# Replacements in a minibinder against ribosomal protein uS9

The target is bacterial small ribosomal subunit protein uS9: MTQTYTYSVGKKKTASAQVRLFEGKGENMINDRKLSEYITRTDLFETVFSPLKLCKVDGSTYFTVEVEGSGEGSQAAAIAHGLAKALAEKDAGNRKVLKAAGLLTRDARKVERKKPGLKKARKSPSWSKR

The starting binder has 82 residues: GWRELIKFAKRIISISSNSEYAKFLKSQLKLIKKSKKKKKKKYINNFYTVVKKFSRELYKKGKISKKFIKSIFRIIDRLKAA

In silico complex, binder last:
């Protein structure tokens, strides 16, 4: 049962999720429990499952996750972040979809000072005035 | 009502039984069945949400008709109003 997988780590607050993404059919597992049993809140289920669903690989890809720290909300976010990173690493097409959905963004507060005009293709205020 | 919604839920589960939504719905039904009275309403509200979302996904994929999904939503709205 030793399959190749894509490994990533997702984080949110003090929660950390070690994600292994596998090709093929298998059971999605979190801390040795089924996804459907580990998560009981619908909103957190959506958070965790959305990366696979957005990439349309929810029938051809599965994952295992070891997650720790913080509360269930932070854990779900950490898992989703790790899944998004693993999916983006596996296929560049996934990266575009996941980035558009905001699942690959880090906490923007950490490196806000991206103000040098040279980093933007144009420094024109031609974008919407408000 | 509730029995009718459960019939619809079992139908959408059977249509895509291997999907994570179907597995999650099954798990939610088990939670509702086993739950104490004071937690049951919370689990039922979660169940309504998942049924709506799963139905939308199946509708977008052409697996259920517009009439079918409208029936599900109407039953849920009626149950929530009670």
């Amino acid at each position: 049962m030793t399959q190749t997988y894509t490994y990533s780590v997702g984080k949110k607050k003090t929660a950390s999720a070690q994600v292994r993404l596998f090709e093929g059919k298998g059971e999605n597992m979190i801390n040795d429990r089924k996804l459907s049993e580990y998560i009981t809140r619908t909103d957190l289920f959506e958070t965790v499952f959305s990366p696979l669903k957005l990439c349309k690989v929810d029938g051809s890809t599965y994952f295992t996750v070891e997650v720790e720290g913080s509360g269930e909300g932070s854990q779900a976010a950490a898992i989703a972040h790790g899944l998004a990173k693993a999916l983006a690493e596996k296929d560049a097409g996934n990266r575009k979809v996941l980035k558009a959905a905001g699942l690959l963004t880090r906490d923007a507060r950490k490196v806000e000072r991206k103000k040098p005009g040279l980093k933007k293709a144009r420094k024109s205020p031609s974008w919407s005035k408000r | 009502g509730w029995r009718e919604l459960i019939k619809f839920a079992k139908r959408i589960i059977s249509i895509s039984s291997n999907s994570e939504y179907a597995k999650f719905l099954k798990s939610q039904l088990k939670l509702i069945k086993k739950s104490k009275k004071k937690k049951k309403k919370k689990y039922i509200n979660n169940f309504y949400t998942v049924v709506k979302k799963f139905s939308r996904e199946l509708y977008k994929k052409g697996k259920i008709s517009k009439k079918f999904i409208k029936s599900i939503f109407r039953i849920i709205d009626r149950l929530k109003a009670a």

The binder's second and third helices cover a largely helical site. Glu20, Tyr21 and Phe24 gather around target Phe45, while the third helix crosses target Thr42, Glu46 and Lys53. All structures here are computed, as is every verdict on whether binding goes up, down or holds steady.

Each variant is compared with the parent, the best design so far. Residues belong to the binder unless marked as the target's.

## Asn46 to His, Glu57 to Lys

The Asn46 backbone hydrogen-bonds to target Thr42, and Glu57 forms a salt bridge with target Lys53. Predicted affinity falls, and no reliable pose emerges, so the parent stays. Placing lysine opposite lysine may contribute.

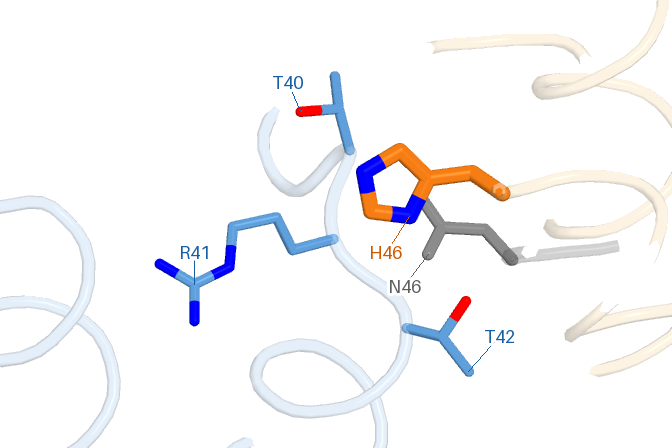
Asn46 to His near target Thr40, Arg41 and Thr42, with the old side chain gray, the new one orange and the target blue. The close-ups each come from a single predicted structure, whose polar contacts are dashed; only those that persist from model to model count as bonds in the text.

## Lys23 to Glu, Phe24 to Leu, Leu31 to Tyr

Lys23 pairs with target Glu27, Phe24 lies against target Ser36, Thr40, Thr42 and Phe45, and Leu31 touches target Thr40. The combination is predicted to be severely damaging and is dropped. With no dependable pose, charge repulsion and loss of the central ring are only plausible causes.

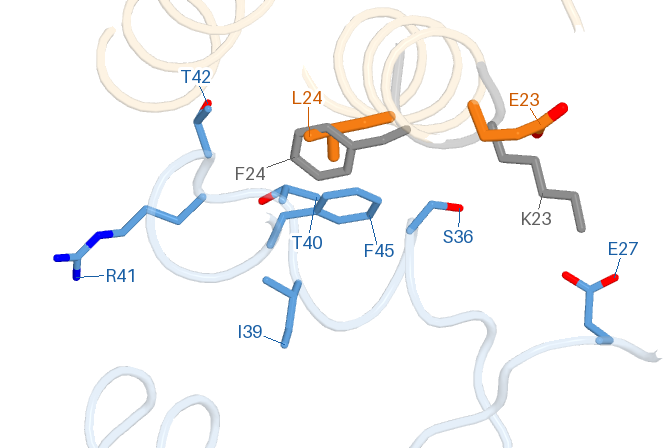
Phe24 to Leu and Lys23 to Glu, with target Glu27, Ser36, Thr40, Thr42 and Phe45.

## Ser27 to Val, Glu57 to Tyr

Ser27 hydrogen-bonds to the backbone of target Ser36, and Glu57 pairs with target Lys53. These replacements are predicted to be tolerated, without displacing the parent. Valine keeps only the packing against target Ser36. Tyrosine rests against target Lys53 and hydrogen-bonds to target Asp58, perhaps offsetting the lost polar bonds.

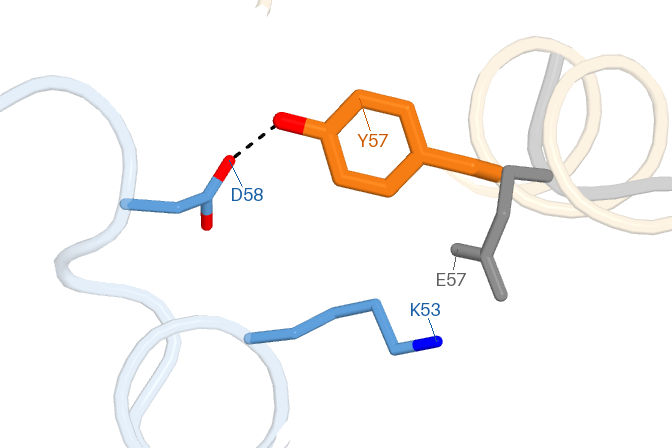
Glu57 to Tyr beside target Lys53 and Asp58.

## Ile15 to Val, Leu31 to Arg, Thr49 to Ala

Ile15 has no lasting target contact, Leu31 touches target Thr40, and Thr49 touches target Thr42. Predicted affinity rises sharply, making this the new parent.

Arg31 keeps the Thr40 contact and hydrogen-bonds to the backbone of target Ser36, Glu37 and Ile39. Ala49 still meets target Thr42, and Asn46 gains contacts with target Thr40 and Arg41. Arginine's long, donor-rich side chain suits exposed carbonyls, a likely explanation that this triple replacement cannot isolate.

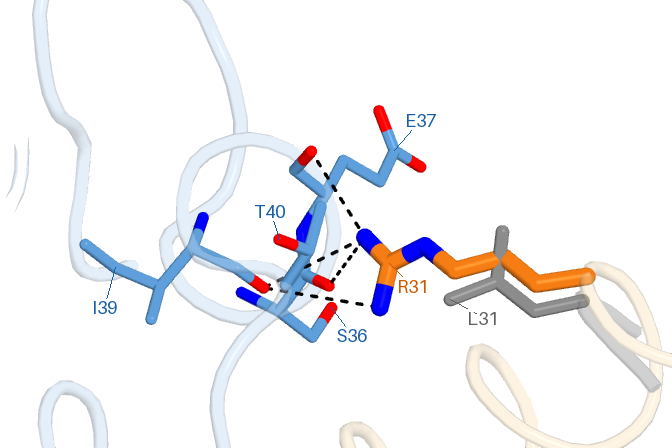
Leu31 to Arg beside target Ser36, Glu37, Ile39 and Thr40.

## Glu20 to His, Arg31 to Lys

Glu20 hydrogen-bonds to target Asn28 and lies against target Leu35, Phe45 and Phe49, close to the like charge of target Glu27. Arg31 holds the target backbone. This variant is expected to be a much weaker binder, has no credible pose and is discarded. Lysine keeps the charge but may not reproduce arginine's spread of hydrogen bonds, and His20 could also be responsible.

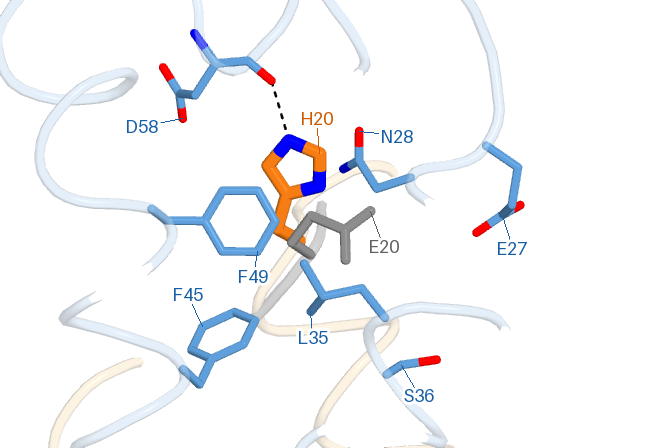
Glu20 to His among target Glu27, Asn28, Leu35, Phe45 and Phe49.

## Lys23 to Glu, Arg31 to Lys, Glu57 to Arg

Lys23 and Glu57 pair with target Glu27 and Lys53 respectively, while Arg31 bonds to the target backbone. Predicted affinity decreases steeply, and the parent stands. The pose is uncertain, but both salt bridges would become like-charge pairs.

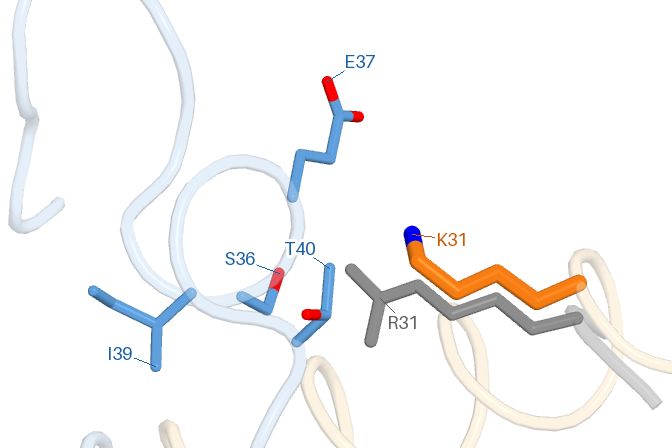
Arg31 to Lys near target Ser36, Glu37, Ile39 and Thr40.

## Phe24 to Arg, Arg31 to Lys, Lys53 to Pro

Phe24 sits amid the site, Arg31 bonds to the target backbone, and binder Lys53 leans on target Glu46. The modelled interface deteriorates badly, leaving no trustworthy pose and the same parent. Burying a charge and putting proline in a helix could each be costly.

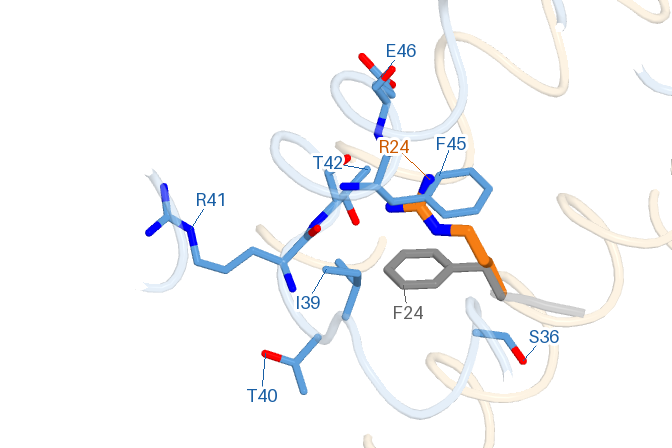
Phe24 to Arg, overlaid on the parent's pose, near target Ser36, Thr40, Thr42 and Phe45.

## Tyr43 to Leu, Val50 to Gly, Lys53 to Ala

Tyr43 grazes target Thr40, Val50 grazes target Thr42, and binder Lys53 touches target Glu46. The set is predicted to be advantageous and becomes the parent.

Leu43 makes no lasting contact, while Ala53 still meets target Glu46. The Gly50 backbone and Asn46 gain hydrogen bonds to target Thr42, although Arg31 loses those to target Ser36 and Ile39. Smaller side chains may let the third helix settle closer.

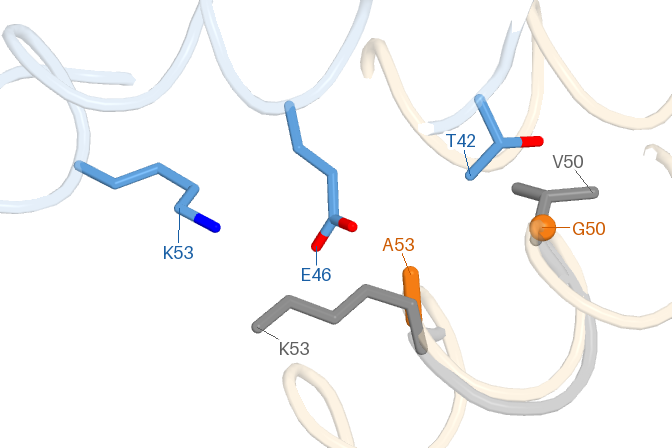
Lys53 to Ala and Val50 to Gly, facing target Thr42, Glu46 and Lys53.

## Tyr21 to Leu, Glu57 to Asp

Tyr21 lies against target Phe45, Phe49 and Lys53, hydrogen-bonding to the last, which Glu57 also pairs with. Predicted affinity falls a long way, so neither replacement is kept. Asp57 preserves the salt bridge, but Leu21 reaches only target Phe45, and neighbouring contacts disappear. Losing tyrosine's ring and hydroxyl is the likelier cause.

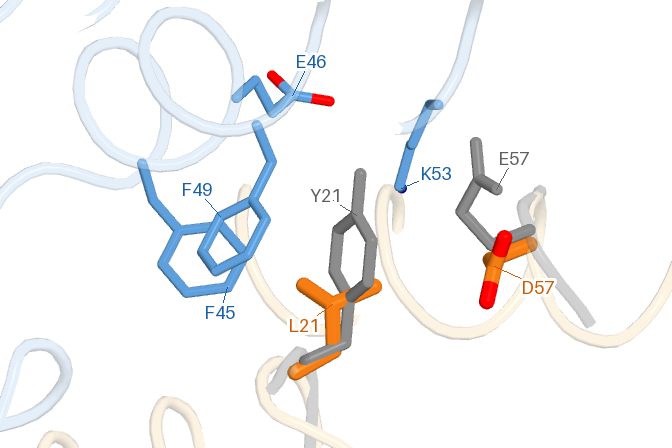
Tyr21 to Leu and Glu57 to Asp, with target Phe45, Glu46, Phe49 and Lys53.

## Lys23 to Val, Phe24 to Ala

Lys23 pairs with target Glu27, and Phe24 spans target Ser36, Thr40, Arg41, Thr42 and Phe45. A far weaker binder is expected, with no reliable pose, and the parent remains. Alanine probably leaves a cavity, while valine cannot form a salt bridge.

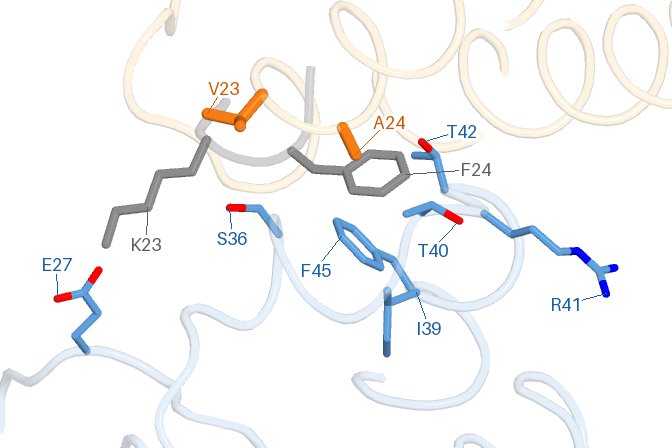
Phe24 to Ala and Lys23 to Val, with target Glu27, Ser36, Thr42 and Phe45.

## Arg31 to Ile, Ala49 to Ser, Arg56 to Pro

Arg31 touches target Thr40, Ala49 touches target Thr42, and Arg56 has no regular partner. The trio is predicted to be heavily damaging and is set aside. Ile31 and Ser49 keep those contacts, but Gly50 loses its bond to target Thr42, and Lys61 its salt bridge to target Asp58. Proline may distort the helix carrying both.

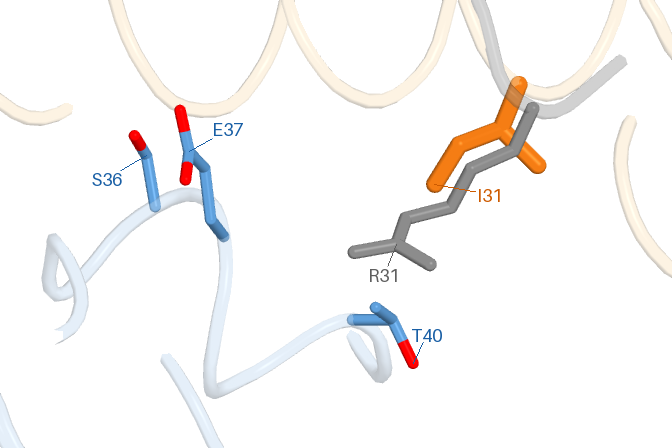
Arg31 to Ile near target Ser36, Glu37 and Thr40.

## Lys30 to Arg, Glu57 to Tyr

Lys30 has no persistent target contact, and Glu57 pairs with target Lys53. The modelled interface improves, and this variant takes over as parent. Arg30 forms a salt bridge with target Glu37, while Tyr57 lies against target Lys53 and hydrogen-bonds to target Asp58. Tyr57 appeared earlier in a neutral variant, which hints that Arg30 helps, though the parent differed.

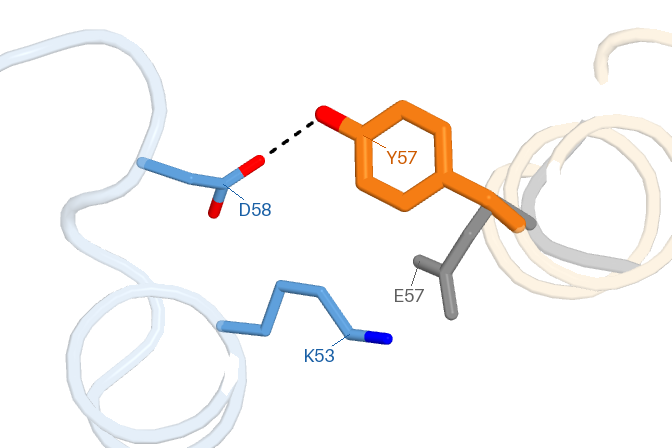
Glu57 to Tyr next to target Lys53 and Asp58.

## Ser14 to Arg, Ser27 to Val

Ser14 makes no lasting target contact, whereas Ser27 bonds to the backbone of target Ser36. Predicted affinity is about level, so the parent stays. Val27 touches target Ser36 and Glu37, possibly compensating for its missing hydroxyl and for Gln28 losing its bond to target Thr40.

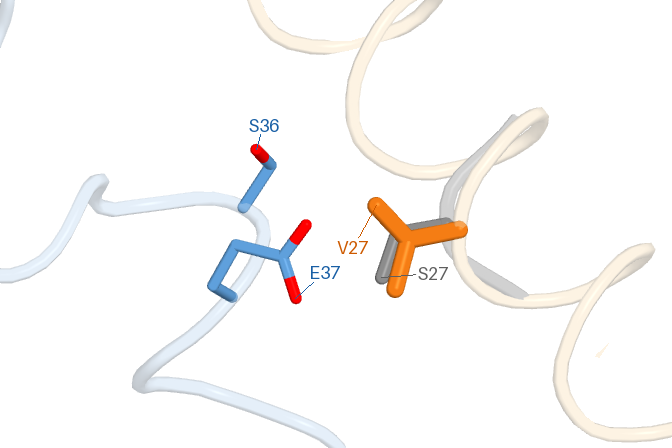
Ser27 to Val beside target Ser36 and Glu37.

## Phe24 to His, Ser27 to Tyr, Gln28 to Met

Phe24 fills the centre, while Ser27 and Gln28 bond to the backbone of target Ser36 and Thr40 respectively. Predicted affinity decreases, and the variant is dropped. His24 hydrogen-bonds to target Thr42 but covers less of the site, and both backbone bonds vanish. Bulky Tyr27 spreads over target Ser36, Glu37 and Thr40, perhaps displacing Arg30 and Arg31, which both lose contacts.

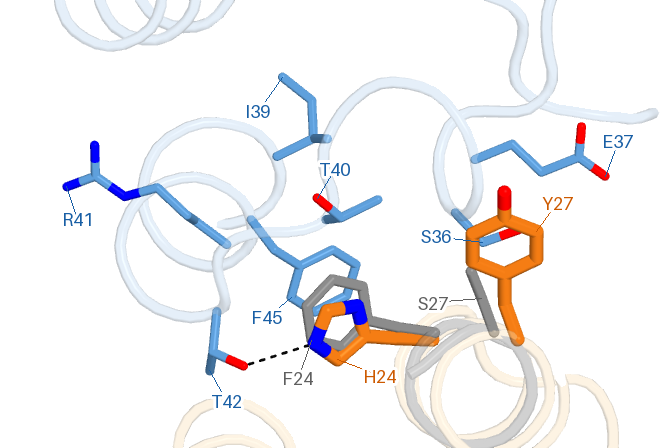
Phe24 to His and Ser27 to Tyr, with target Ser36, Glu37, Thr40, Thr42 and Phe45.

## Ser27 to Val, Asn45 to Arg, Ser55 to Ala

Of these, only Ser27 steadily contacts the target, at Ser36. The replacements are predicted to be tolerated, and the parent is retained. Val27 again trades a hydrogen bond for packing, while Arg45 and Ala55 find no lasting partners.

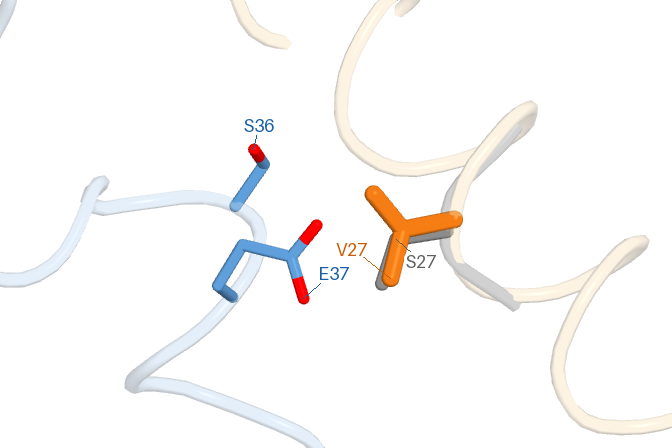
Ser27 to Val facing target Ser36 and Glu37.

## Leu25 to Val, Ser27 to Val

Leu25 has no regular target contact, and Ser27 bonds to target Ser36. Predicted affinity drops steeply, with no convincing pose, so the parent holds. Val27 was tolerated on this parent, which casts suspicion on Val25. Target contacts don't explain this, but Leu25 may support the binder's own fold.

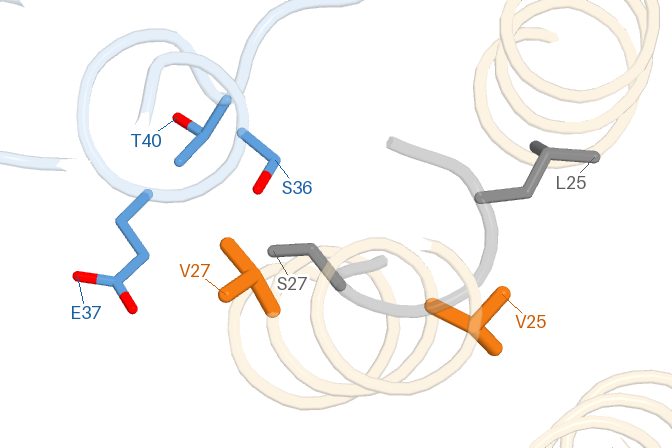
Ser27 to Val and Leu25 to Val near target Ser36, Glu37 and Thr40.

## Phe24 to Tyr, Arg31 to Lys, Ala53 to Pro

Phe24 occupies the centre, Arg31 touches target Thr40 and bonds to the backbone of target Glu37, and Ala53 meets target Glu46. The variant is expected to be a much weaker binder and is discarded. No dependable pose remains to distinguish among a crowded hydroxyl, lost arginine bonding and a disrupted helix.

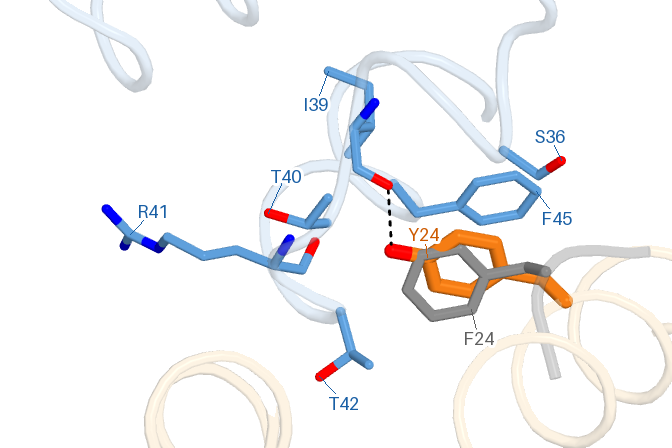
Phe24 to Tyr among target Ser36, Thr40, Arg41, Thr42 and Phe45.

## What this target wants

The best design comes from the variant with Lys30 to Arg and Glu57 to Tyr: GWRELIKFAKRIISVSSNSEYAKFLKSQLRRIKKSKKKKKKKLINNFYAGVKAFSRYLYKKGKISKKFIKSIFRIIDRLKAA

It also carries Val15, Arg31, Leu43, Ala49, Gly50 and Ala53. Its interface is confidently modelled, and its predicted affinity is far above that of the start.

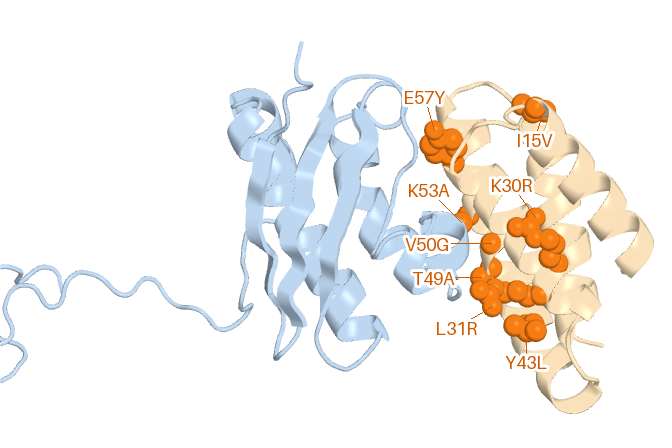
The final complex, with the target pale blue, the binder pale orange and side chains differing from the start as orange spheres.

The predictions favor an aromatic centre, with Phe24 and Tyr21 against target Phe45 and its neighbours, flanked by Glu20 at target Asn28 and Lys23 at target Glu27. They favor arginines at 30 and 31 for the side chain and backbone of target Glu37. Along the third helix, they favor Asn46 and small residues at 49, 50 and 53, facing target Thr42 and Glu46. Position 27 accepts serine or valine, and position 57 glutamate or tyrosine.

The models argue against replacing the central aromatics, shortening Leu25, using lysine at 31, putting proline in the third helix, or introducing like charges opposite target Glu27 and Lys53. All of these were tried alongside other replacements, so each warning is an inference.